Mutating a minibinder against an HTH hxlR-type protein

The target is an HTH hxlR-type domain-containing protein from Actinomycetes: MPHQPLCVTEDSRQHTRDLLRRVGDTWSLVVVSQLVDGPRRFTELMRALPDISHRMLAKTLRTLNRDGLVSRTSYPEVPPRVEYDLTPLGHTLLIPLNTLTTWAETHSSEMEDNRTRFDQAQENKHKPHGPL

The starting binder is: SDEELRIAERYKRQYERVYARLYSLAERLKVQIAIYAEKAKTSGDARRTLEALIELLKNTLRQMEDIARYYEEIKRRIEELKRQQ

Predicted starting complex, target first:
């Protein structure tokens, strides 16, 4: 039976791009992180994320639900109670997200310092020297 | 130099914040693990979630060890810089 001789495929690259799109979405990462402690209502997520608009949170939750990372449950109360929770798949996403965000936090000052030095060096290269 | 000391102090405070966040996460994960350990007795979905939570806790603890090493290194650097003054 034939098999792929190499482990890296176009399907593997597509899965990587999809993950990067999820983590690169400004709000997907922070919403997923808010669900670590269990299910949340829409208004609880809005309160925890004061900079997100209602429309953007709804869009983010719909995307996460469509991908099977977040479940939406409506309980028959008056008024109905709706909760969002991480699925089992959604919980597994926290592992690479935690690693990446911790790396970014740990090294952010160094990256900023490096960018400043680079920018100053580029500015000095383009500056005329000498007296007026 | 005073500039080197200020930079080192900023890095130290950043490592403290990262460690505190990871510590808080680890404590919250232990709570969720306890909850899902019970649910996993009767639910395959809960068992998969439990497995993911345990792996996330291991990941978090490993990162705390890494941050602790950075923290001890920068503390030694700060002490050295203070002695040069």

All structures and binding outcomes here are computational predictions, and none has been measured.

What does Arg21Gln/Arg28Lys, in the binder's first helix, do to the starting design? It is predicted to weaken binding sharply, so the start remains the working design. Arg21 hydrogen-bonds to target Thr102 and forms a salt bridge with Glu105, while Arg28 pairs with target Asp37. The variant cannot be placed reliably, but glutamine's lack of charge and lysine's shorter reach may both matter.

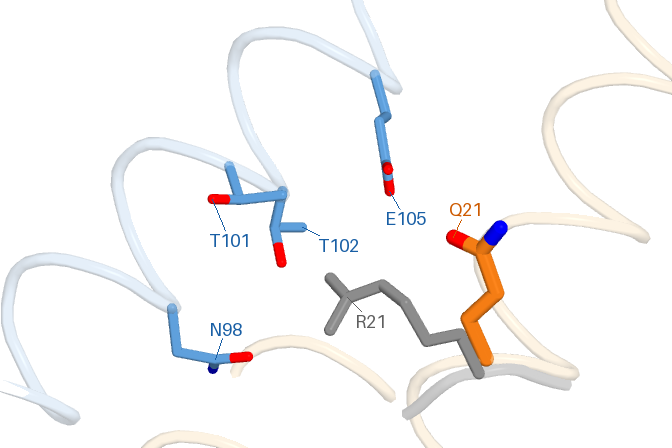
Arg21Gln near target Thr102 and Glu105, with the old side chain gray, the new one orange and target residues blue. Each close-up shows one of several predicted models, with close polar atoms joined by dashes; some don't hold up in repeat predictions, and the text doesn't count them.

How does Gln32Tyr/Thr60Ile, one mutation in each helix, fare? Predicted binding is reduced. Tyrosine trades a hydrogen bond to the backbone of target Asp37 for one to Gly38 in the same loop. Isoleucine lacks the hydroxyl that Thr60 offers target Asn98, a plausible cost even though binder Gln63 picks up a bond there.

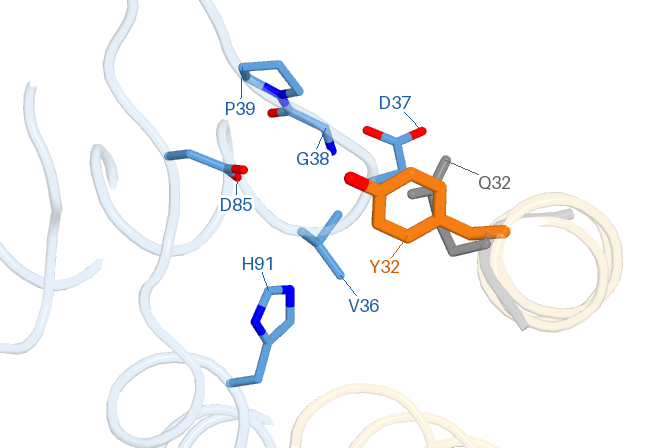
Gln32Tyr beside target Val36, Asp37 and Gly38.

What about Gln32His/Tyr70Trp? It scores below the working design. Histidine keeps glutamine's contacts with target Asp37 and adds a hydrogen bond, while tryptophan, in the second helix, rests against target Thr106 as tyrosine does. These contacts do not explain the decline.

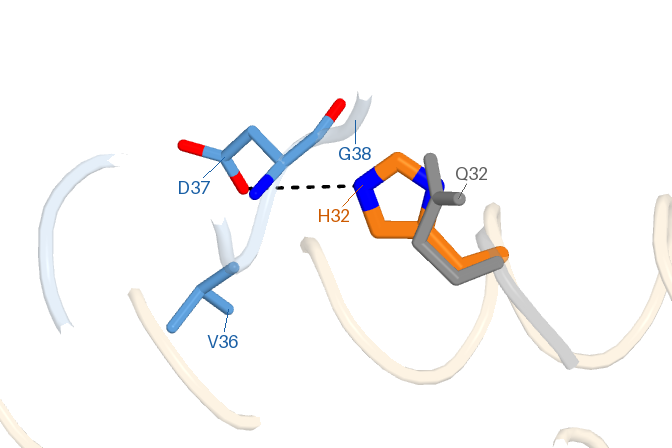
Gln32His beside target Asp37 and Gly38.

What follows from Thr49Gln/Ala52Asn in the second helix? The pair is expected to hurt greatly, and no dependable complex emerges. Both original residues lie against target His91, with Ala52 also meeting Thr92. Larger polar side chains may crowd this close fit.

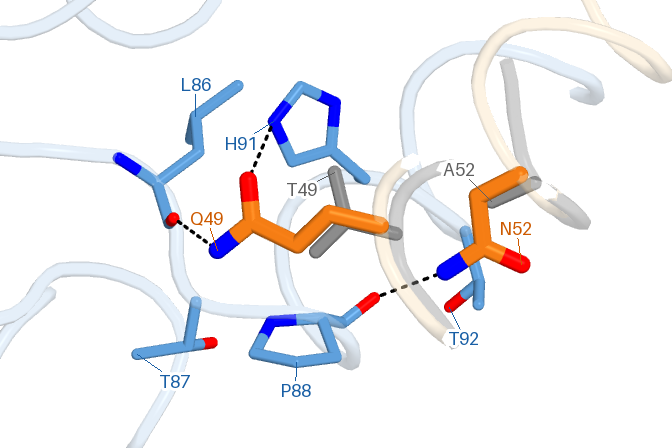
Thr49Gln/Ala52Asn near target Pro88, His91 and Thr92.

How does Arg10Met/Asp45Ser/Leu56Phe compare? Predicted binding is much reduced, and the binder's position becomes uncertain. Methionine cannot keep Arg10's salt bridge to target Asp113, and serine offers target Pro88 less surface than Asp45. Phenylalanine puts a rigid ring where Leu56 nestles among target Leu94, Ile95 and Asn98. Any of these could contribute.

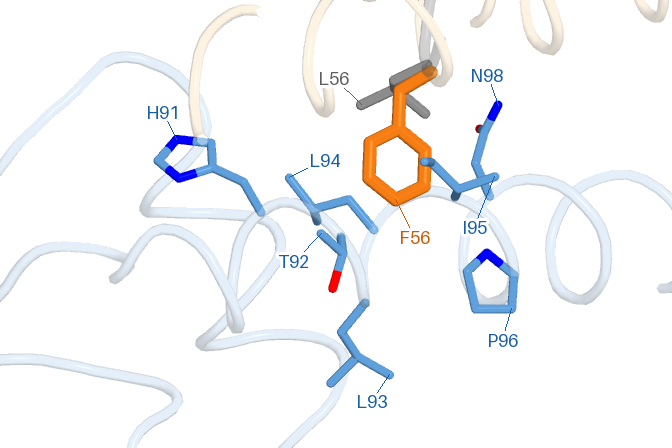
Leu56Phe, overlaid on the working design's pose, near target Leu94, Ile95 and Asn98.

What is the effect of Tyr15Val/Leu25Ile/Leu56Pro? It scores far below the working design, with no trustworthy placement. Valine shortens the side chain covering target Thr106, while Leu25 only grazes the target to begin with. Proline lacks a backbone NH and probably distorts the second helix, besides removing leucine's nonpolar contacts.

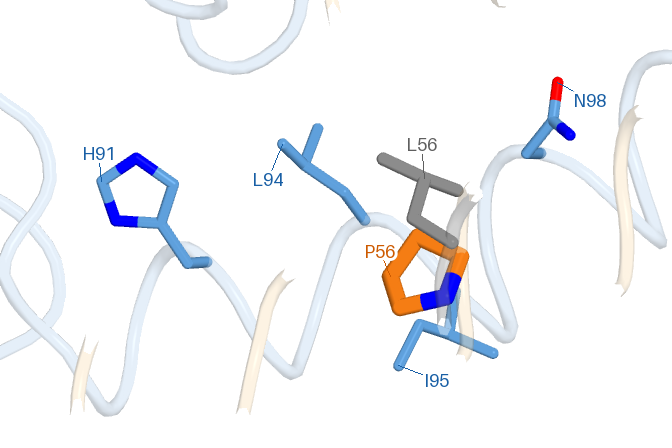
Leu56Pro, overlaid on the working design's pose, near target Leu94, Ile95 and Asn98.

How does the first helix take Arg10Tyr/Gln32Leu? This step is predicted to weaken binding severely and leaves the docking unresolved. Neither new side chain can do the old one's polar job: tyrosine has no positive charge for target Asp113, and leucine cannot hydrogen-bond to the backbone of target Asp37.

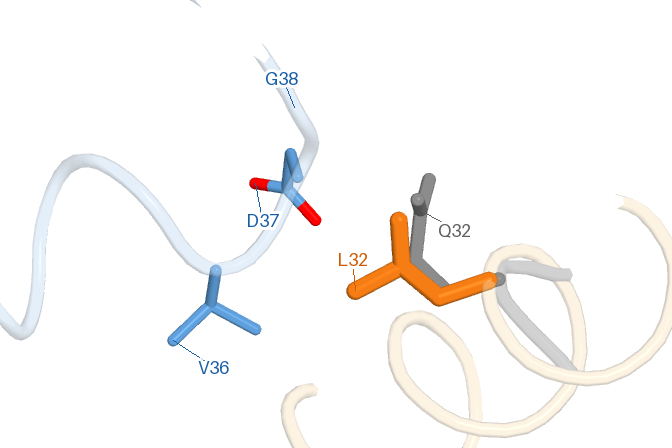
Gln32Leu, overlaid on the working design's pose, beside target Asp37.

What comes of Arg21Asn/Asn59Leu? The pair is expected to hurt. Short, neutral Asn21 loses arginine's hold on target Thr102 and Glu105. Leu59, in the second helix, still meets target Ile95 but gives up hydrogen bonds to Asn98 and Thr99. Binder Thr60 also releases target Asn98, and Gln63 shifts its bond there from Thr102. The thinner polar network probably accounts for the loss.

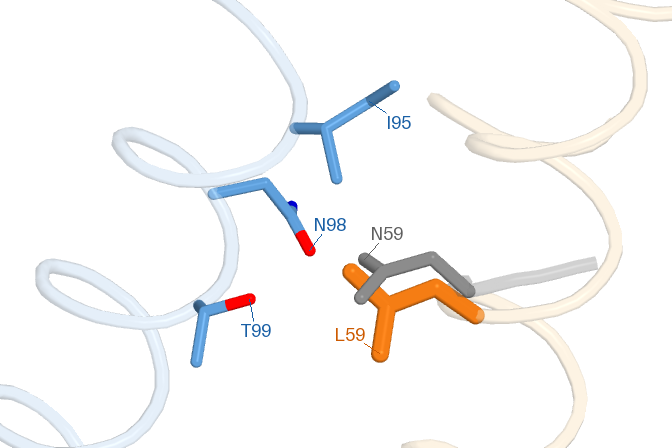
Asn59Leu facing target Ile95, Asn98 and Thr99.

What does Arg10Tyr/Tyr11His do early in the first helix? Predicted binding is greatly reduced, and the model settles on no reliable arrangement. Both original residues engage target Asp113, and Tyr11 also leans on Ser109 and Glu110. Removing the positive charge may leave this acidic patch poorly matched.

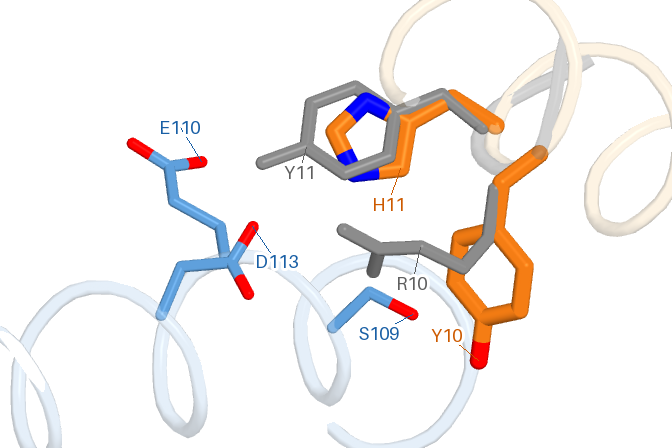
Arg10Tyr/Tyr11His, overlaid on the working design's pose, near target Ser109, Glu110 and Asp113.

What does Tyr11Arg/Gln14Thr do in the same region? It is predicted to strengthen binding and becomes the working design. Arg11 drops tyrosine's hydrogen bond to target Asp113 but stays against Glu110. Thr14 exchanges bonds to target Ser108 and the Glu105 backbone for contact with Thr106, and binder Arg10 gains a bond to target Ser109. Extra positive charge plausibly suits the acidic patch, though neither mutation is tested alone.

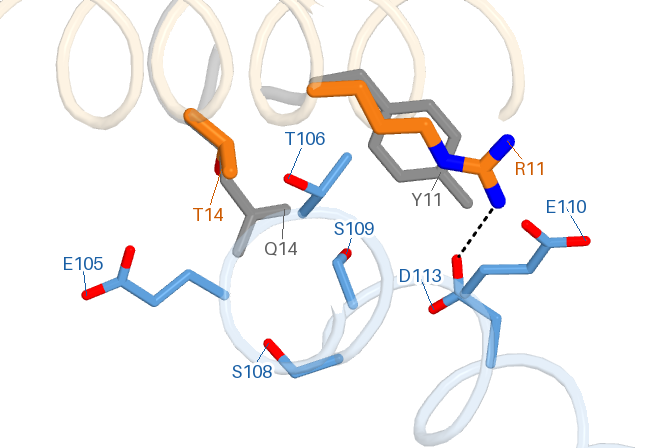
Tyr11Arg/Gln14Thr near target Thr106, Glu110 and Asp113.

Where does Arg21Tyr/Leu22Asn/Leu29Trp, all in the first helix, rank? It scores below the new working design. Both leucines are marginal contacts, whereas Asn22 hydrogen-bonds to target Thr102 and Trp29 reaches Val36. Tyr21, however, keeps none of arginine's links to target Asn98, Thr102 and Glu105, and the second helix sheds contacts too. These losses seem to outweigh the gains.

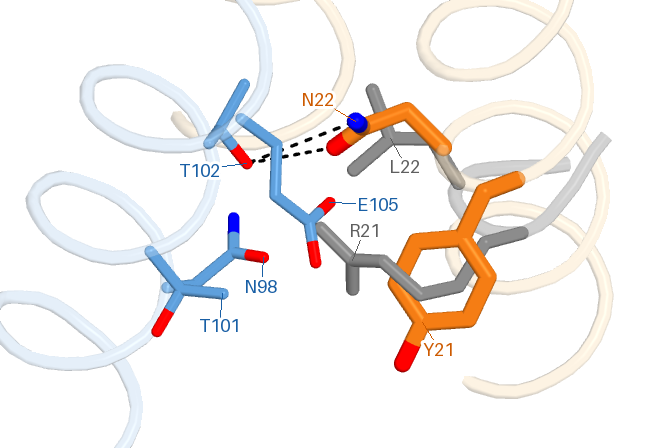
Arg21Tyr/Leu22Asn near target Asn98, Thr102 and Glu105.

What happens with Arg28Tyr/Tyr70Ser? Predicted binding is reduced. Tyr28 hydrogen-bonds to the backbones of target Val36 and Asp37 but forfeits the salt bridge. Ser70 appears too small to reach target Thr106, which also loses touch with binder Ile67. Either end of the interface could be responsible.

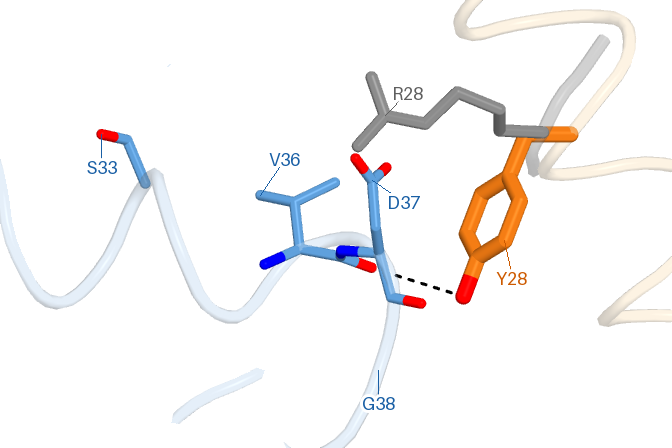
Arg28Tyr beside target Val36 and Asp37.

How does Arg28Lys/Ala52Ser/Leu56Met perform? It is expected to hurt substantially. Lysine preserves the salt bridge to target Asp37, and methionine keeps leucine's partners. Yet Ser52 loses target Thr92, binder Leu53 leaves target His91, and binder Asn59 and Thr60 stop bonding to target Asn98. Even conservative changes can apparently unseat the second helix.

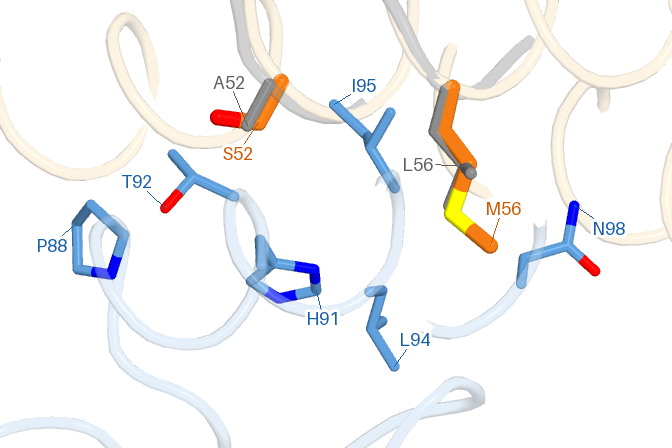
Ala52Ser/Leu56Met near target His91, Thr92, Leu94 and Ile95.

What is the result of Val18Ala/Arg28Met in the first helix? The variant scores far below the working design and has no convincing docked structure. Alanine trims the side chain resting on target Glu105, and methionine, though long, has no charge for target Asp37. Both losses may count.

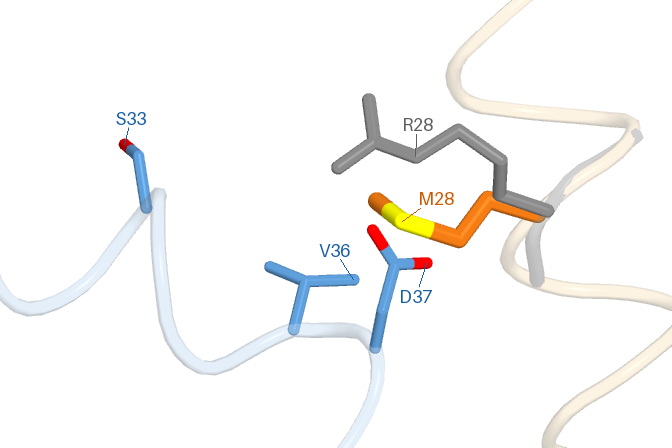
Arg28Met, overlaid on the working design's pose, beside target Val36 and Asp37.

What about Thr14Ile/Leu56Tyr? It is predicted to weaken binding. Ile14 only brushes target Thr106, where threonine sits firmly. Tyr56 retains leucine's three partners, but the hydrogen bonds from binder Asn59 and Thr60 to target Asn98 vanish again, suggesting that the ring disturbs its neighbors' fit.

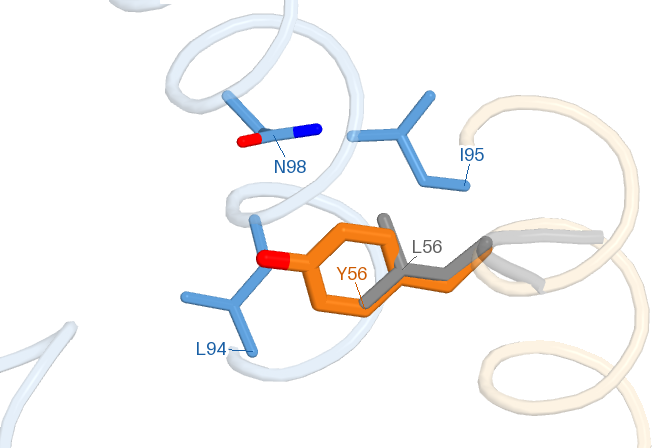
Leu56Tyr facing target Leu94, Ile95 and Asn98.

How does Arg11Tyr/Leu22Met/Thr49Asp turn out? Predicted binding is sharply reduced, with the complex too uncertain to read. The reversion at binder position 11 removes a positive charge beside target Glu110, and aspartate puts a negative one where Thr49 lies against target His91. Either could be costly, while Leu22 has little contact to lose.

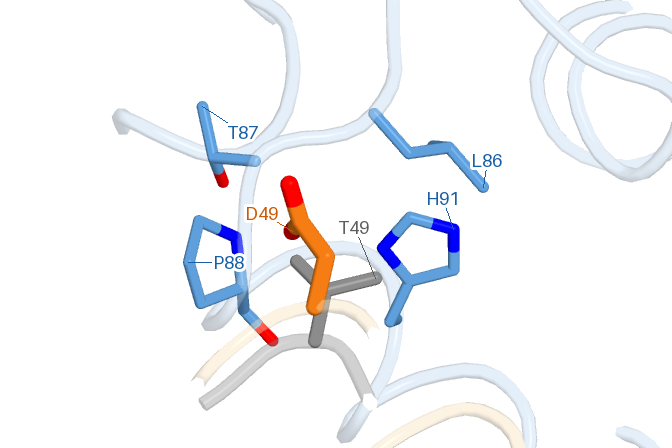
Thr49Asp near target Pro88 and His91.

What does Gln32Arg/Thr49Val/Gln63Asn bring? Predicted binding is improved, and all three mutations are carried forward. Gln32 by now merely rests on target Asp37, whereas arginine also hydrogen-bonds to the Val36 and Asp37 backbones. Valine, threonine's nonpolar look-alike, adds target Pro88 to the His91 contact. Asn63 still touches target Thr102 but loses glutamine's bonds to it and Thr99. The first two look helpful, though the credit cannot be divided.

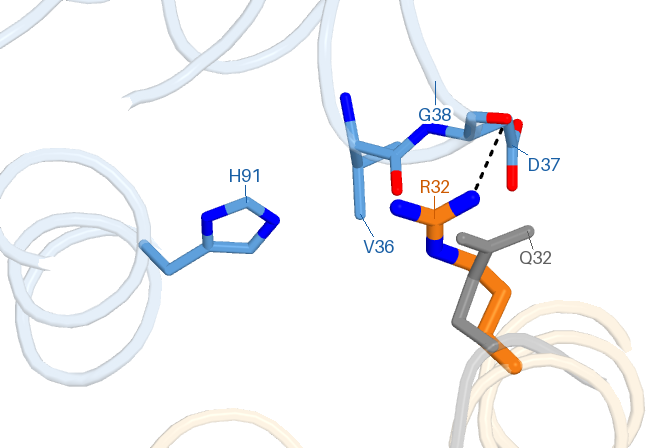
Gln32Arg beside target Val36, Asp37 and Gly38.

How does Leu61Tyr/Ile67Val, in the second helix, compare? It is expected to help and becomes the working design. Position 61 has no lasting target contact with either residue, and Val67 only skims target Thr106, which isoleucine meets fully. Local contacts therefore do not explain the gain, but distant binder Arg11 now forms a salt bridge with target Asp113, perhaps through a small shift in seating.

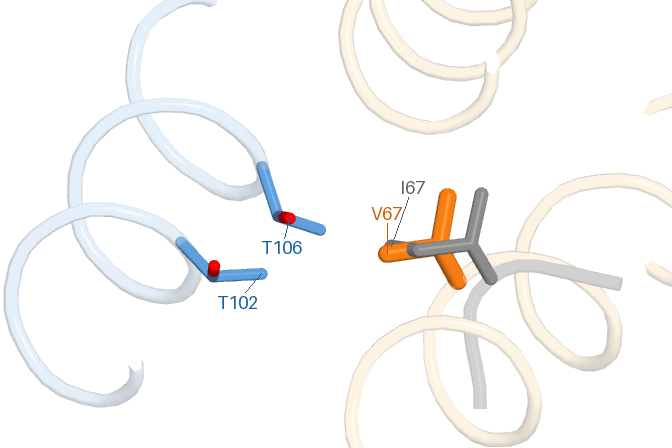
Ile67Val near target Thr102 and Thr106.

What follows from Arg10Gln/Arg28Tyr/Leu56Gln? It is predicted to weaken binding markedly. The salt bridges from Arg10 to target Asp113 and from Arg28 to Asp37 disappear, although Tyr28 hydrogen-bonds to Asp37. Gln56 bonds to the backbone of target His91, but it loses Asn98, as do the hydrogen bonds from binder Asn59 and Thr60. The new bonds seem a poor exchange.

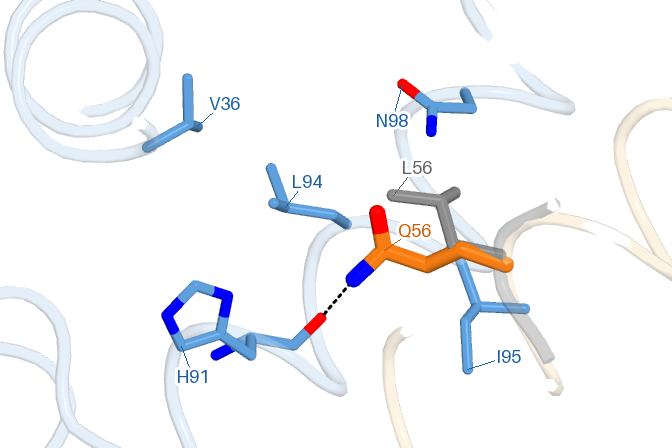
Leu56Gln near target His91, Leu94, Ile95 and Asn98.

The best design overall carries Tyr11Arg/Gln14Thr/Gln32Arg/Thr49Val/Leu61Tyr/Gln63Asn/Ile67Val. It scores far above the start, with a confidently predicted interface: SDEELRIAERRKRTYERVYARLYSLAERLKVRIAIYAEKAKTSGDARRVLEALIELLKNTYRNMEDVARYYEEIKRRIEELKRQQ

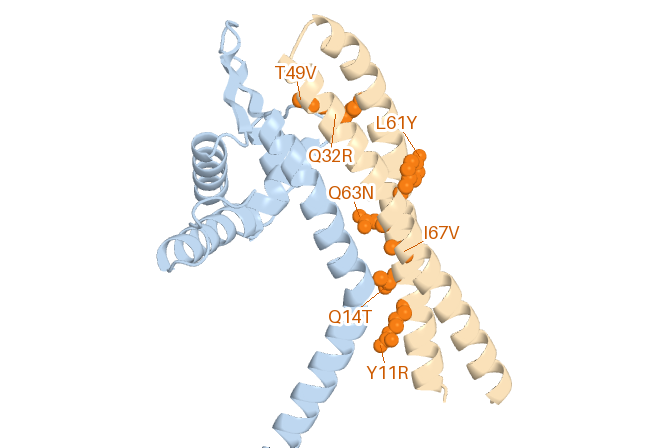
The final complex, with the target pale blue, the binder pale orange and side chains that differ from the start as orange spheres.

So what does this target want? The predictions favor arginines along the binder's first helix: positions 10 and 11 for target Glu110 and Asp113, position 21 for Thr102 and Glu105, and positions 28 and 32 for Asp37 and its neighboring backbone. Binder Val18 supplies further contact with target Glu105, while Tyr15 and Tyr70 cover target Thr106.

On the second helix, they favor compact nonpolar residues at 49 and 52 against target Pro88, His91 and Thr92, and leucines at 53 and 56 against His91, Leu94 and Ile95. Small polar side chains at binder positions 59 and 60 supply hydrogen bonds to target Asn98.

They argue against giving up the arginines, putting larger polar or acidic residues opposite target His91, making positions 59 and 60 nonpolar, or replacing Leu56, where every substitute belongs to a lower-scoring variant. Because each step combines mutations, these preferences are inferred from recurring patterns, and no single residue's effect is isolated.